# Mutations in an antibody Fv directed at a SUI1 family protein

Lysine-bearing strand surface lies beside exposed hydrophobic side chains at this site, so a binder must accommodate positive charge, backbone polarity and nonpolar surface together. The target was a translation initiation factor SUI1 family protein from Chloroflexota.

Target sequence: MSNNKTVWSSEEGDLRKKQSASHTKSLPPQQQTIYLHRETSGRNGTPVSLVKNLVLSAEDMKALAKKLKQQCGTGGTIKDGVIEIQGEHRQKIAEILMKLGYKVKIAGG

Starting Fv: VH: QVQLVQSGAEVKKPGASVKVSCKAFGYTFTGYDIHWVRQAPGQGLEWVGWINPNSGITNYAQKFQGRVTMTRDTSISTAYMELSRLRSDDTAVYYCAREAPVGFAFEIWGQGTMVTVSS VL: DIQMTQSPSSVSASVGDRVTIACRASESVMSQVNWYQQRPGKAPQLLIYAASKLQSGVPSRFSGSGSGTDFTLTINSLQPEDFATYYCQQSFMEPYTFGGGTKLEIK

In silico complex, binder last:
């Protein structure tokens, strides 16, 4: 449960909007498989490394994103539960995540 | 005991489709990814793709993209691979394999399904 | 795609011999290399995962080593049941590619 203090009716009333991922309880790294994808941002083709399929609280997500940005020496953001790291860093991100105990699948491309 | 059992051999003409089944026994079907690997006669092993049986998420090797579809039916613990627009070089034994929890090795293999494509 | 180059393609050996099979990745796969044994007419069977870890039920005469790009499978004191084809495989990045195989035959 997202610790949502909702009205029991299905999505109606002043609590119609469900709580965001801020109520998500983090799974241990060993119980998650993370998908790493590469994407080109916008029309200028700049690579972005995507860290997908995370099941982490908002706090743990921010901590992980900070660690990845620092270790890759680049910028990044969190968008819709996905950590975006500027540049092509999938191999380095995989190494970091595996050291933390995550299972990691790296998509080709 | 943990086991994957595949459907029987198939003979198809070029242009047809084939659907191979892989039924799981002795473990929680939704807990492990299922991979498909093929082997042409006298040749090595070639990875086709995987399916996560819980979510239905798939990923395919690029050479099969657009011709392969992997599905599953969790109510009968069965994964499927369908390959369309068959050609003679698709003649192979098709294996399903369960991914191990560590190292992404293929720990459990089905017995294989021979698919022969001939005119 | 990461290519896995396996050598030799075949080897002839006697019961009791030691055999080493090499596998080279075209780029680093860290330690994500697995080794399989395939007997004629049978499905492959996992021997080694994560480069050096022995799969449950596999005899200790099998061992693996390596990291990065260079990997080996060693079979100490060959037994009659070891005459088969051996494949390495990287599971680091999709598509998961296999080596071309090494056929181990009785001398």
């Amino acid at each position: 449960m997202s610790n949502n203090k909702t009205v029991w009716s299905s999505e109606e009333g002043d609590l119609r909007k469900k709580q965001s991922a801020s109520h998500t309880k983090s799974l241990p790294p060993q119980q998650q498989t993370i998908y790493l994808h590469r994407e080109t941002s916008g029309r200028n083709g700049t690579p972005v490394s995507l860290v997908k399929n995370l099941v982490l609280s908002a706090e743990d997500m921010k901590a992980l994103a900070k660690k990845l940005k620092q270790q890759c020496g680049t910028g990044g953001t969190i968008k819709d539960g996905v950590i975006e790291i500027q540049g092509e860093h999938r191999q380095k991100i995989a190494e970091i995540l595996m050291k933390l105990g995550y299972k990691v699948k790296i998509a080709g491309g | 005991q943990v086991q994957l059992v595949q459907s029987g051999a198939e003979v198809k003409k070029p242009g047809a489709s084939v659907k191979v089944s892989c039924k799981a026994f002795g473990y929680t079907f939704t807990g492990y990814d299922i991979h498909w690997v093929r082997q042409a006669p006298g040749q090595g092993l070639e990875w086709v793709g995987w399916i996560n049986p819980n979510s239905g998420i798939t990923n395919y090797a690029q050479k099969f993209q657009g011709r392969v579809t992997m599905t599953r039916d969790t109510s009968i613990s069965t994964a499927y691979m369908e390959l369309s627009r068959l050609r003679s070089d698709d003649t192979a034994v098709y294996y399903c394999a369960r991914e191990a929890p560590v190292g992404f090795a293929f720990e459990i293999w089905g017995q294989g399904t021979m698919v022969t494509v001939s005119s | 795609d990461i290519q896995m180059t396996q050598s030799p393609s075949s080897v002839s050996a006697s019961v009791g011999d030691r055999v080493t099979i090499a596998c080279r990745a075209s780029e680093s796969v860290m330690s994500q290399v697995n080794w399989y044994q395939q007997r004629p007419g049978k499905a492959p069977q996992l021997l080694i995962y994560a480069a050096s870890k022995l799969q449950s039920g596999v005899p200790s005469r099998f061992s693996g080593s390596g990291s990065g790009t260079d990997f080996t499978l060693t079979i100490n004191s060959l037994q009659p049941e070891d005459f088969a084809t051996y494949y390495c495989q990287q599971s680091f990045m999709e598509p998961y590619t296999f080596g071309g195989g090494t056929k181990l035959e009785i001398k």

All structures and outcomes reflect a prediction model's view of the interface, not laboratory measurements. Residues are numbered sequentially along each chain, without an antibody scheme.

Initially, heavy-chain D33 and E99 formed salt bridges with target K105, and heavy-chain W50 lay against target Y35 and K105. Light-chain loops met target Q91, E95, M98 and I106. Each mutant was built from and compared with the best design so far, called the template.

## Heavy-chain P101K + light-chain M30S

This mutant was predicted to bind far worse. In the template, the backbone of heavy-chain P101 (CDR-H3) hydrogen-bonded to target K103, and light-chain M30 (CDR-L1) rested on target E95 and M98. The mutant could not be placed reliably, so its contacts offered no explanation.

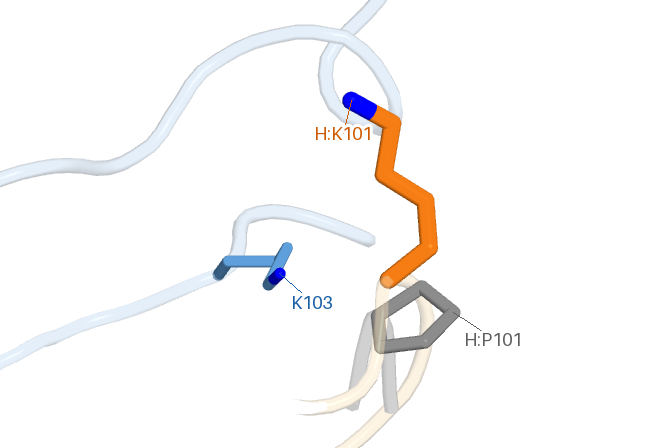
Heavy-chain P101K overlaid on the template's pose, with the old side chain gray, the new one orange and target K103 blue. Each close-up shows one of several predicted models, with close polar atoms joined by dashes; some don't hold up in repeat predictions, and the text doesn't count them.

## Heavy-chain F104T + light-chain Y96W

Predicted binding was improved, and this mutant became the template. Heavy-chain F104 had spanned target K103, V104 and K105, whereas threonine met only K103. In CDR-L3, light-chain W96 packed against target K105, which tyrosine had only grazed. The pose shifted, adding heavy-chain contacts with target T6, W8 and Y35 but breaking the heavy-chain P101 hydrogen bond. Redistributing aromatic bulk may have improved the fit, although neither mutation was isolated.

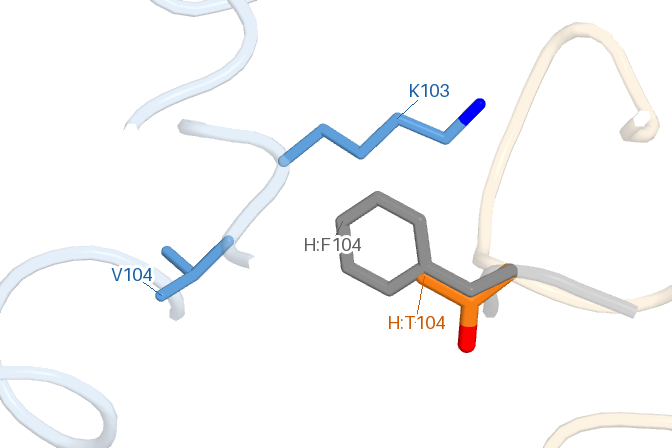
Heavy-chain F104T with target K103 and V104, in the mutant's pose.

## Heavy-chain N52G + E99D

Together these mutations greatly reduced predicted binding. Heavy-chain N52 (CDR-H2) had hydrogen-bonded to target Y35, and heavy-chain E99 (CDR-H3) had paired with target K103 and K105. Glycine removes the amide and aspartate shortens the acid's reach, but no dependable pose showed which mattered.

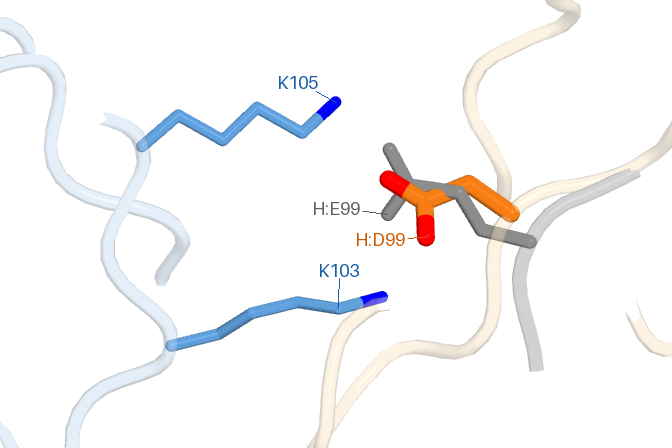
Heavy-chain E99D with target K103 and K105, on the template's pose.

## Heavy-chain W50Y + light-chain P95N

The pair was predicted to bind worse. Tyrosine at heavy-chain 50 (CDR-H2) still lay against target Y35 and K105, while light-chain N95 lost proline's contact with target N4. As the pose shifted, heavy-chain T104 reached target K105, but contacts with target T6, W8 and S9 disappeared. Release of this N-terminal segment may explain the decline.

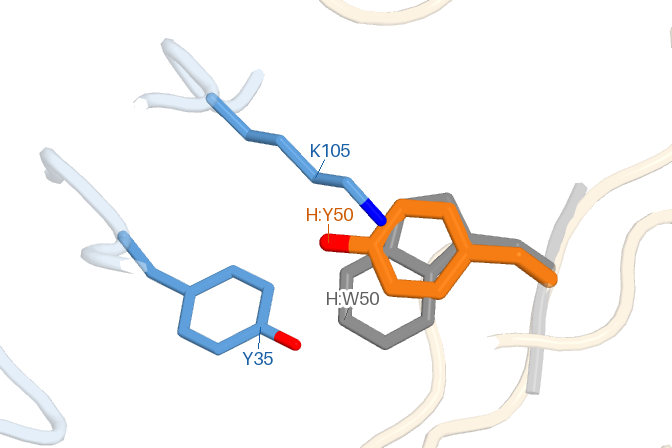
Heavy-chain W50Y beside target Y35 and K105.

## Heavy-chain G56Y + light-chain E94R

Predicted binding was essentially unchanged, and the template was kept. Light-chain E94 had contacted target T6 and A107 and made backbone hydrogen bonds with I106 and G108. In the mutant's different pose, arginine only brushed target Q70 and Q71, and heavy-chain 56, already peripheral, had no stable partner. The contacts did not explain why such a rearrangement was tolerated.

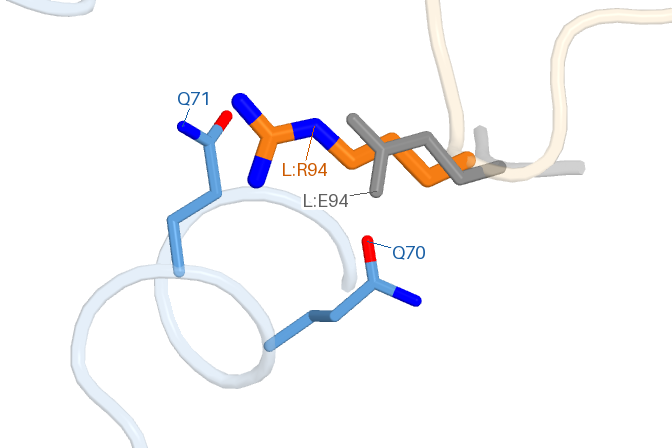
Light-chain E94R with target Q70 and Q71, in the mutant's pose.

## Heavy-chain D33G + I57N

This combination was predicted to bind much worse, and its placement was uncertain. Glycine removed the CDR-H1 carboxylate that paired with target K105, while polar asparagine replaced the CDR-H2 isoleucine lying against target W8. Either loss could have been responsible.

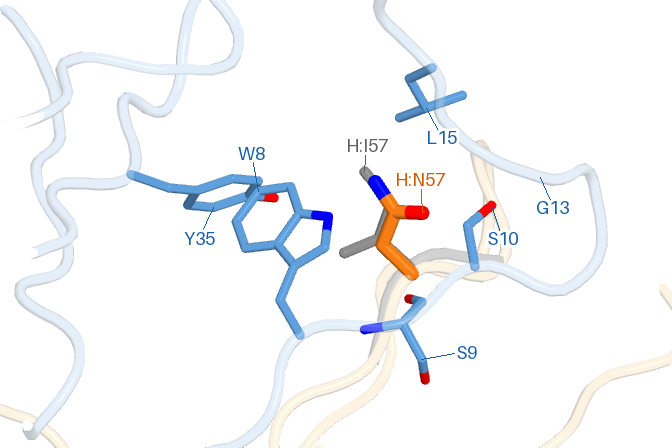
Heavy-chain I57N on the template's pose, among target residues including W8, L15 and Y35.

## Heavy-chain S55G + light-chain Q32W

Predicted binding was sharply reduced, with no reliable pose. Heavy-chain S55 had only skimmed target E12 and L15, whereas light-chain Q32 (CDR-L1) sat against target M98. An indole may have been too large there, although glycine could also have loosened CDR-H2.

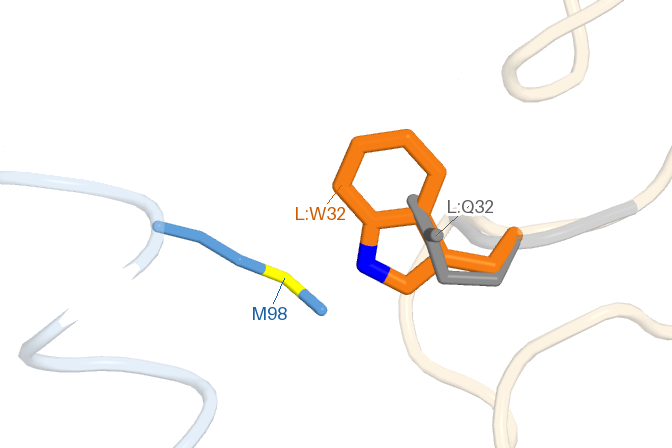
Light-chain Q32W with target M98, on the template's pose.

## Heavy-chain V102Q + G103Y

This CDR-H3 mutant was predicted to bind better and replaced the template. Glutamine lightly touched target Q30 and K103, where valine had lacked a consistent partner. Tyrosine exchanged glycine's backbone hydrogen bond to target K103 for a glancing contact. Heavy-chain E99 gained packing against that lysine, while heavy-chain N59 lost hydrogen bonds to target T6, V7 and W8. Closer enclosure of the lysine may have helped, but these mixed changes gave no clear explanation.

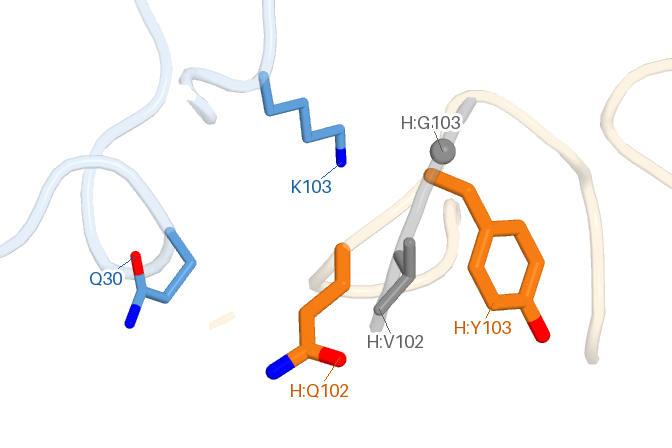
Heavy-chain V102Q + G103Y near target Q30 and K103.

## Heavy-chain F106L + light-chain M30S

These mutations left predicted binding about the same and were not adopted. Neither residue at heavy-chain 106 engaged the target steadily. Serine at light-chain 30 scarcely reached target E95 and M98, and light-chain W96 lost its packing against target K105. Both that packing and the methionine's therefore appeared dispensable in this setting.

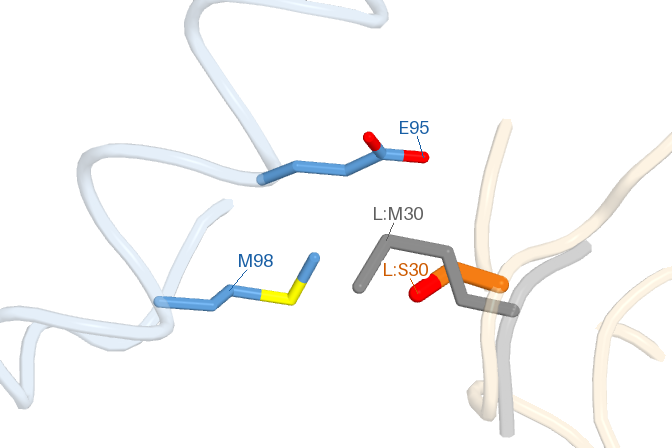
Light-chain M30S beside target E95 and M98.

## Heavy-chain T104W + light-chain M30N

The mutant was predicted to bind far worse and had no well-defined pose. Heavy-chain T104 had rested on target K103, and light-chain M30 on target E95 and M98. Because losing that methionine had just been tolerated, crowding by tryptophan seemed the likelier cause, although an effect of asparagine was not excluded.

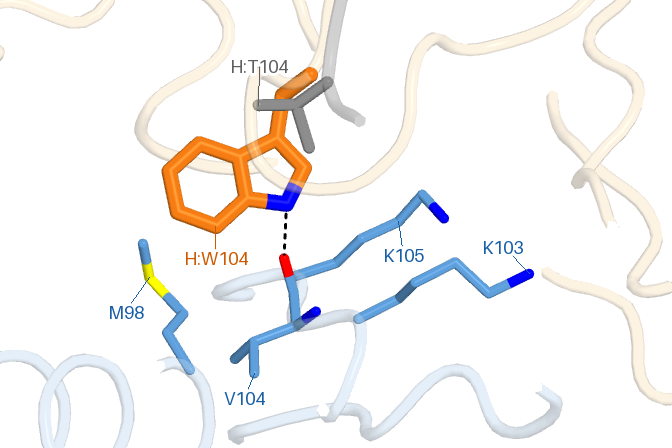
Heavy-chain T104W with target M98, K103, V104 and K105.

## Heavy-chain P101K + light-chain M30S

On the current template, this pair improved predicted binding and was carried forward. Heavy-chain P101 had come to touch target K103 only faintly; in a shifted pose, the backbone of its lysine replacement hydrogen-bonded to that residue. Light-chain S30 again gave up most of the packing against target E95 and M98. Removing proline's constraint may have let the remodelled CDR-H3 settle. The same pair had been strongly unfavorable in the starting Fv, so its effect depended on the intervening mutations.

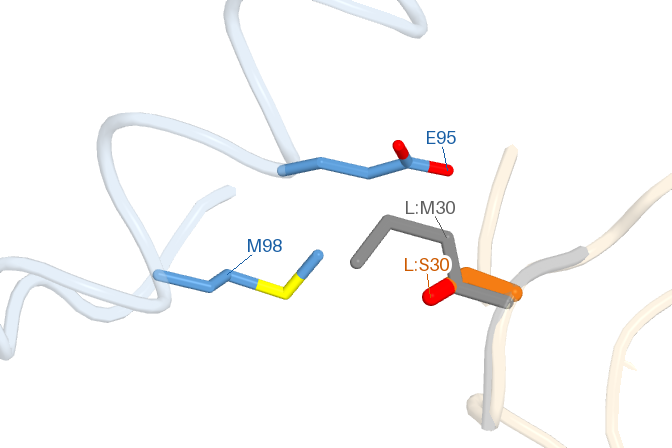
Light-chain M30S with target E95 and M98, in the mutant's pose.

## Heavy-chain Q102Y + light-chain W96E

A large reduction in predicted binding followed. Heavy-chain Y102 packed against target Q30 and Q31, but light-chain E96 lost tryptophan's contact with target K105 and formed no salt bridge in its place. The pose shifted, and heavy-chain E99 stopped packing against target K103. An unpaired carboxylate may have cost more than the tyrosine gained.

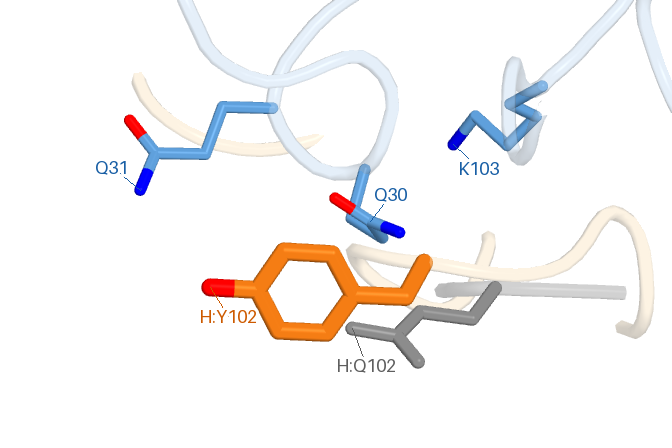
Heavy-chain Q102Y near target Q30, Q31 and K103.

## Light-chain F92P + E94Y

With both CDR-L3 mutations, the Fv was predicted to bind far worse and could not be positioned with confidence. Light-chain F92 had covered target Q91, M98 and I106, while light-chain E94 paired backbones with target I106 and touched A107. Proline removed the aromatic ring and may also have distorted the nearby backbone pairing; tyrosine's share was unresolved.

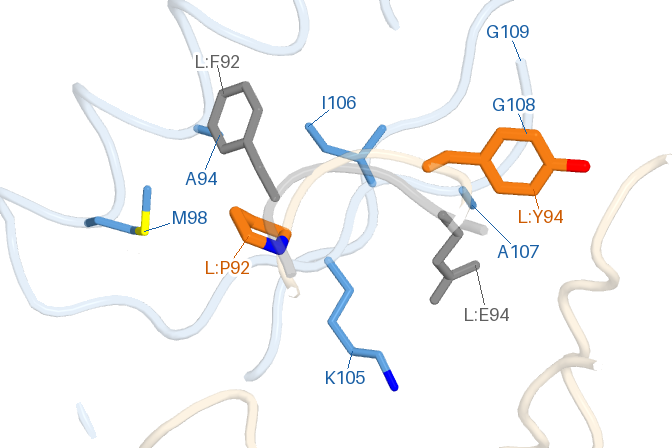
Light-chain F92P + E94Y among target residues including M98, I106 and A107.

## Heavy-chain E99D + light-chain F92V

Predicted binding was greatly reduced. Heavy-chain D99 kept the salt bridges to target K103 and K105 but lost glutamate's packing against them. Light-chain V92 reached target Q91 but no longer M98 or I106. Heavy-chain K101 and T104 also disengaged from target K103, and light-chain M93 from target Q91. Conserving charge and hydrophobicity was apparently insufficient when both side chains were shortened.

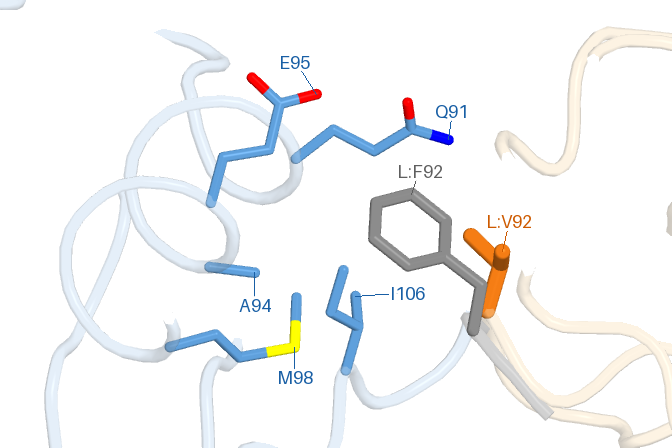
Light-chain F92V with target Q91, A94, E95, M98 and I106.

## Heavy-chain E99W + light-chain S28N

This mutant was predicted to bind much worse, and no credible pose emerged. Light-chain S28 had made no lasting contact, whereas heavy-chain E99 had engaged target K103 and K105. Replacing their shared counter-charge with a bulky neutral ring was the more plausible cause.

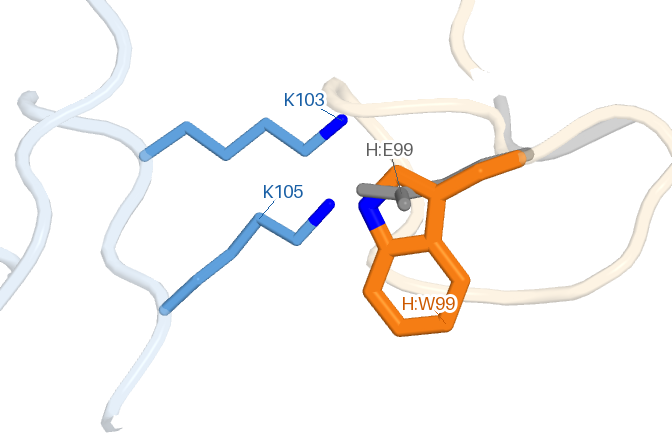
Heavy-chain E99W with target K103 and K105, on the template's pose.

## Heavy-chain W50L + Y103E

The two mutations strongly reduced predicted binding. Leucine only grazed target Y35 and K105, which tryptophan had covered. The shifted pose gave heavy-chain E103 a backbone hydrogen bond to target K103 and added CDR-H2 contacts with target Y35 and N53. However, packing was lost between heavy-chain T104 and target K103, light-chain Q32 and target M98, and light-chain F92 and target I106. These losses probably outweighed the gains.

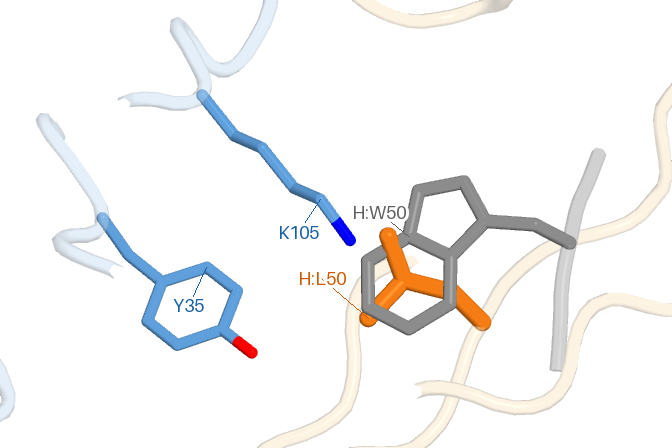
Heavy-chain W50L beside target Y35 and K105.

## Heavy-chain P101K + V102Q + G103Y + F104T and light-chain M30S + Y96W

The best design carried these six mutations and was predicted to bind far better than the starting Fv, with moderate confidence in its modelled interface.

Final Fv: VH: QVQLVQSGAEVKKPGASVKVSCKAFGYTFTGYDIHWVRQAPGQGLEWVGWINPNSGITNYAQKFQGRVTMTRDTSISTAYMELSRLRSDDTAVYYCAREAKQYTAFEIWGQGTMVTVSS VL: DIQMTQSPSSVSASVGDRVTIACRASESVSSQVNWYQQRPGKAPQLLIYAASKLQSGVPSRFSGSGSGTDFTLTINSLQPEDFATYYCQQSFMEPWTFGGGTKLEIK

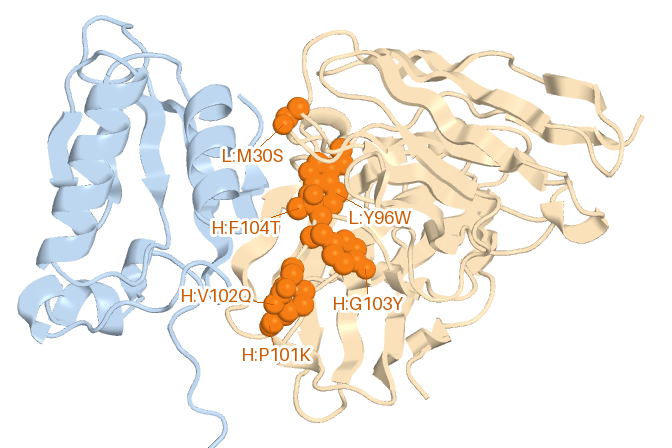
The final complex, with the target pale blue, the binder pale orange and mutated side chains as orange spheres.

The predictions favored surrounding target K103 and K105 with both acids and packing surfaces. Heavy-chain D33 and E99 supplied the charge, heavy-chain W50 and light-chain W96 lay against target K105, and the backbones of heavy-chain A100 and K101 hydrogen-bonded to target K103. Alongside, they favored an aromatic light-chain F92 over target Q91, M98 and I106, supported by light-chain Q32 and M93. Light-chain E94 paired backbones with target I106, although its charge appeared nonessential.

Small side chains suited heavy-chain 104 and, in the remodelled background, light-chain 30. The predictions disfavored mutants that removed or shortened the heavy-chain acids at 33 and 99, shrank heavy-chain 50 or light-chain 92, put tryptophan at heavy-chain 104 or light-chain 32, or placed an acid at light-chain 96. Because all mutations came in pairs, these single-position preferences remain inferences.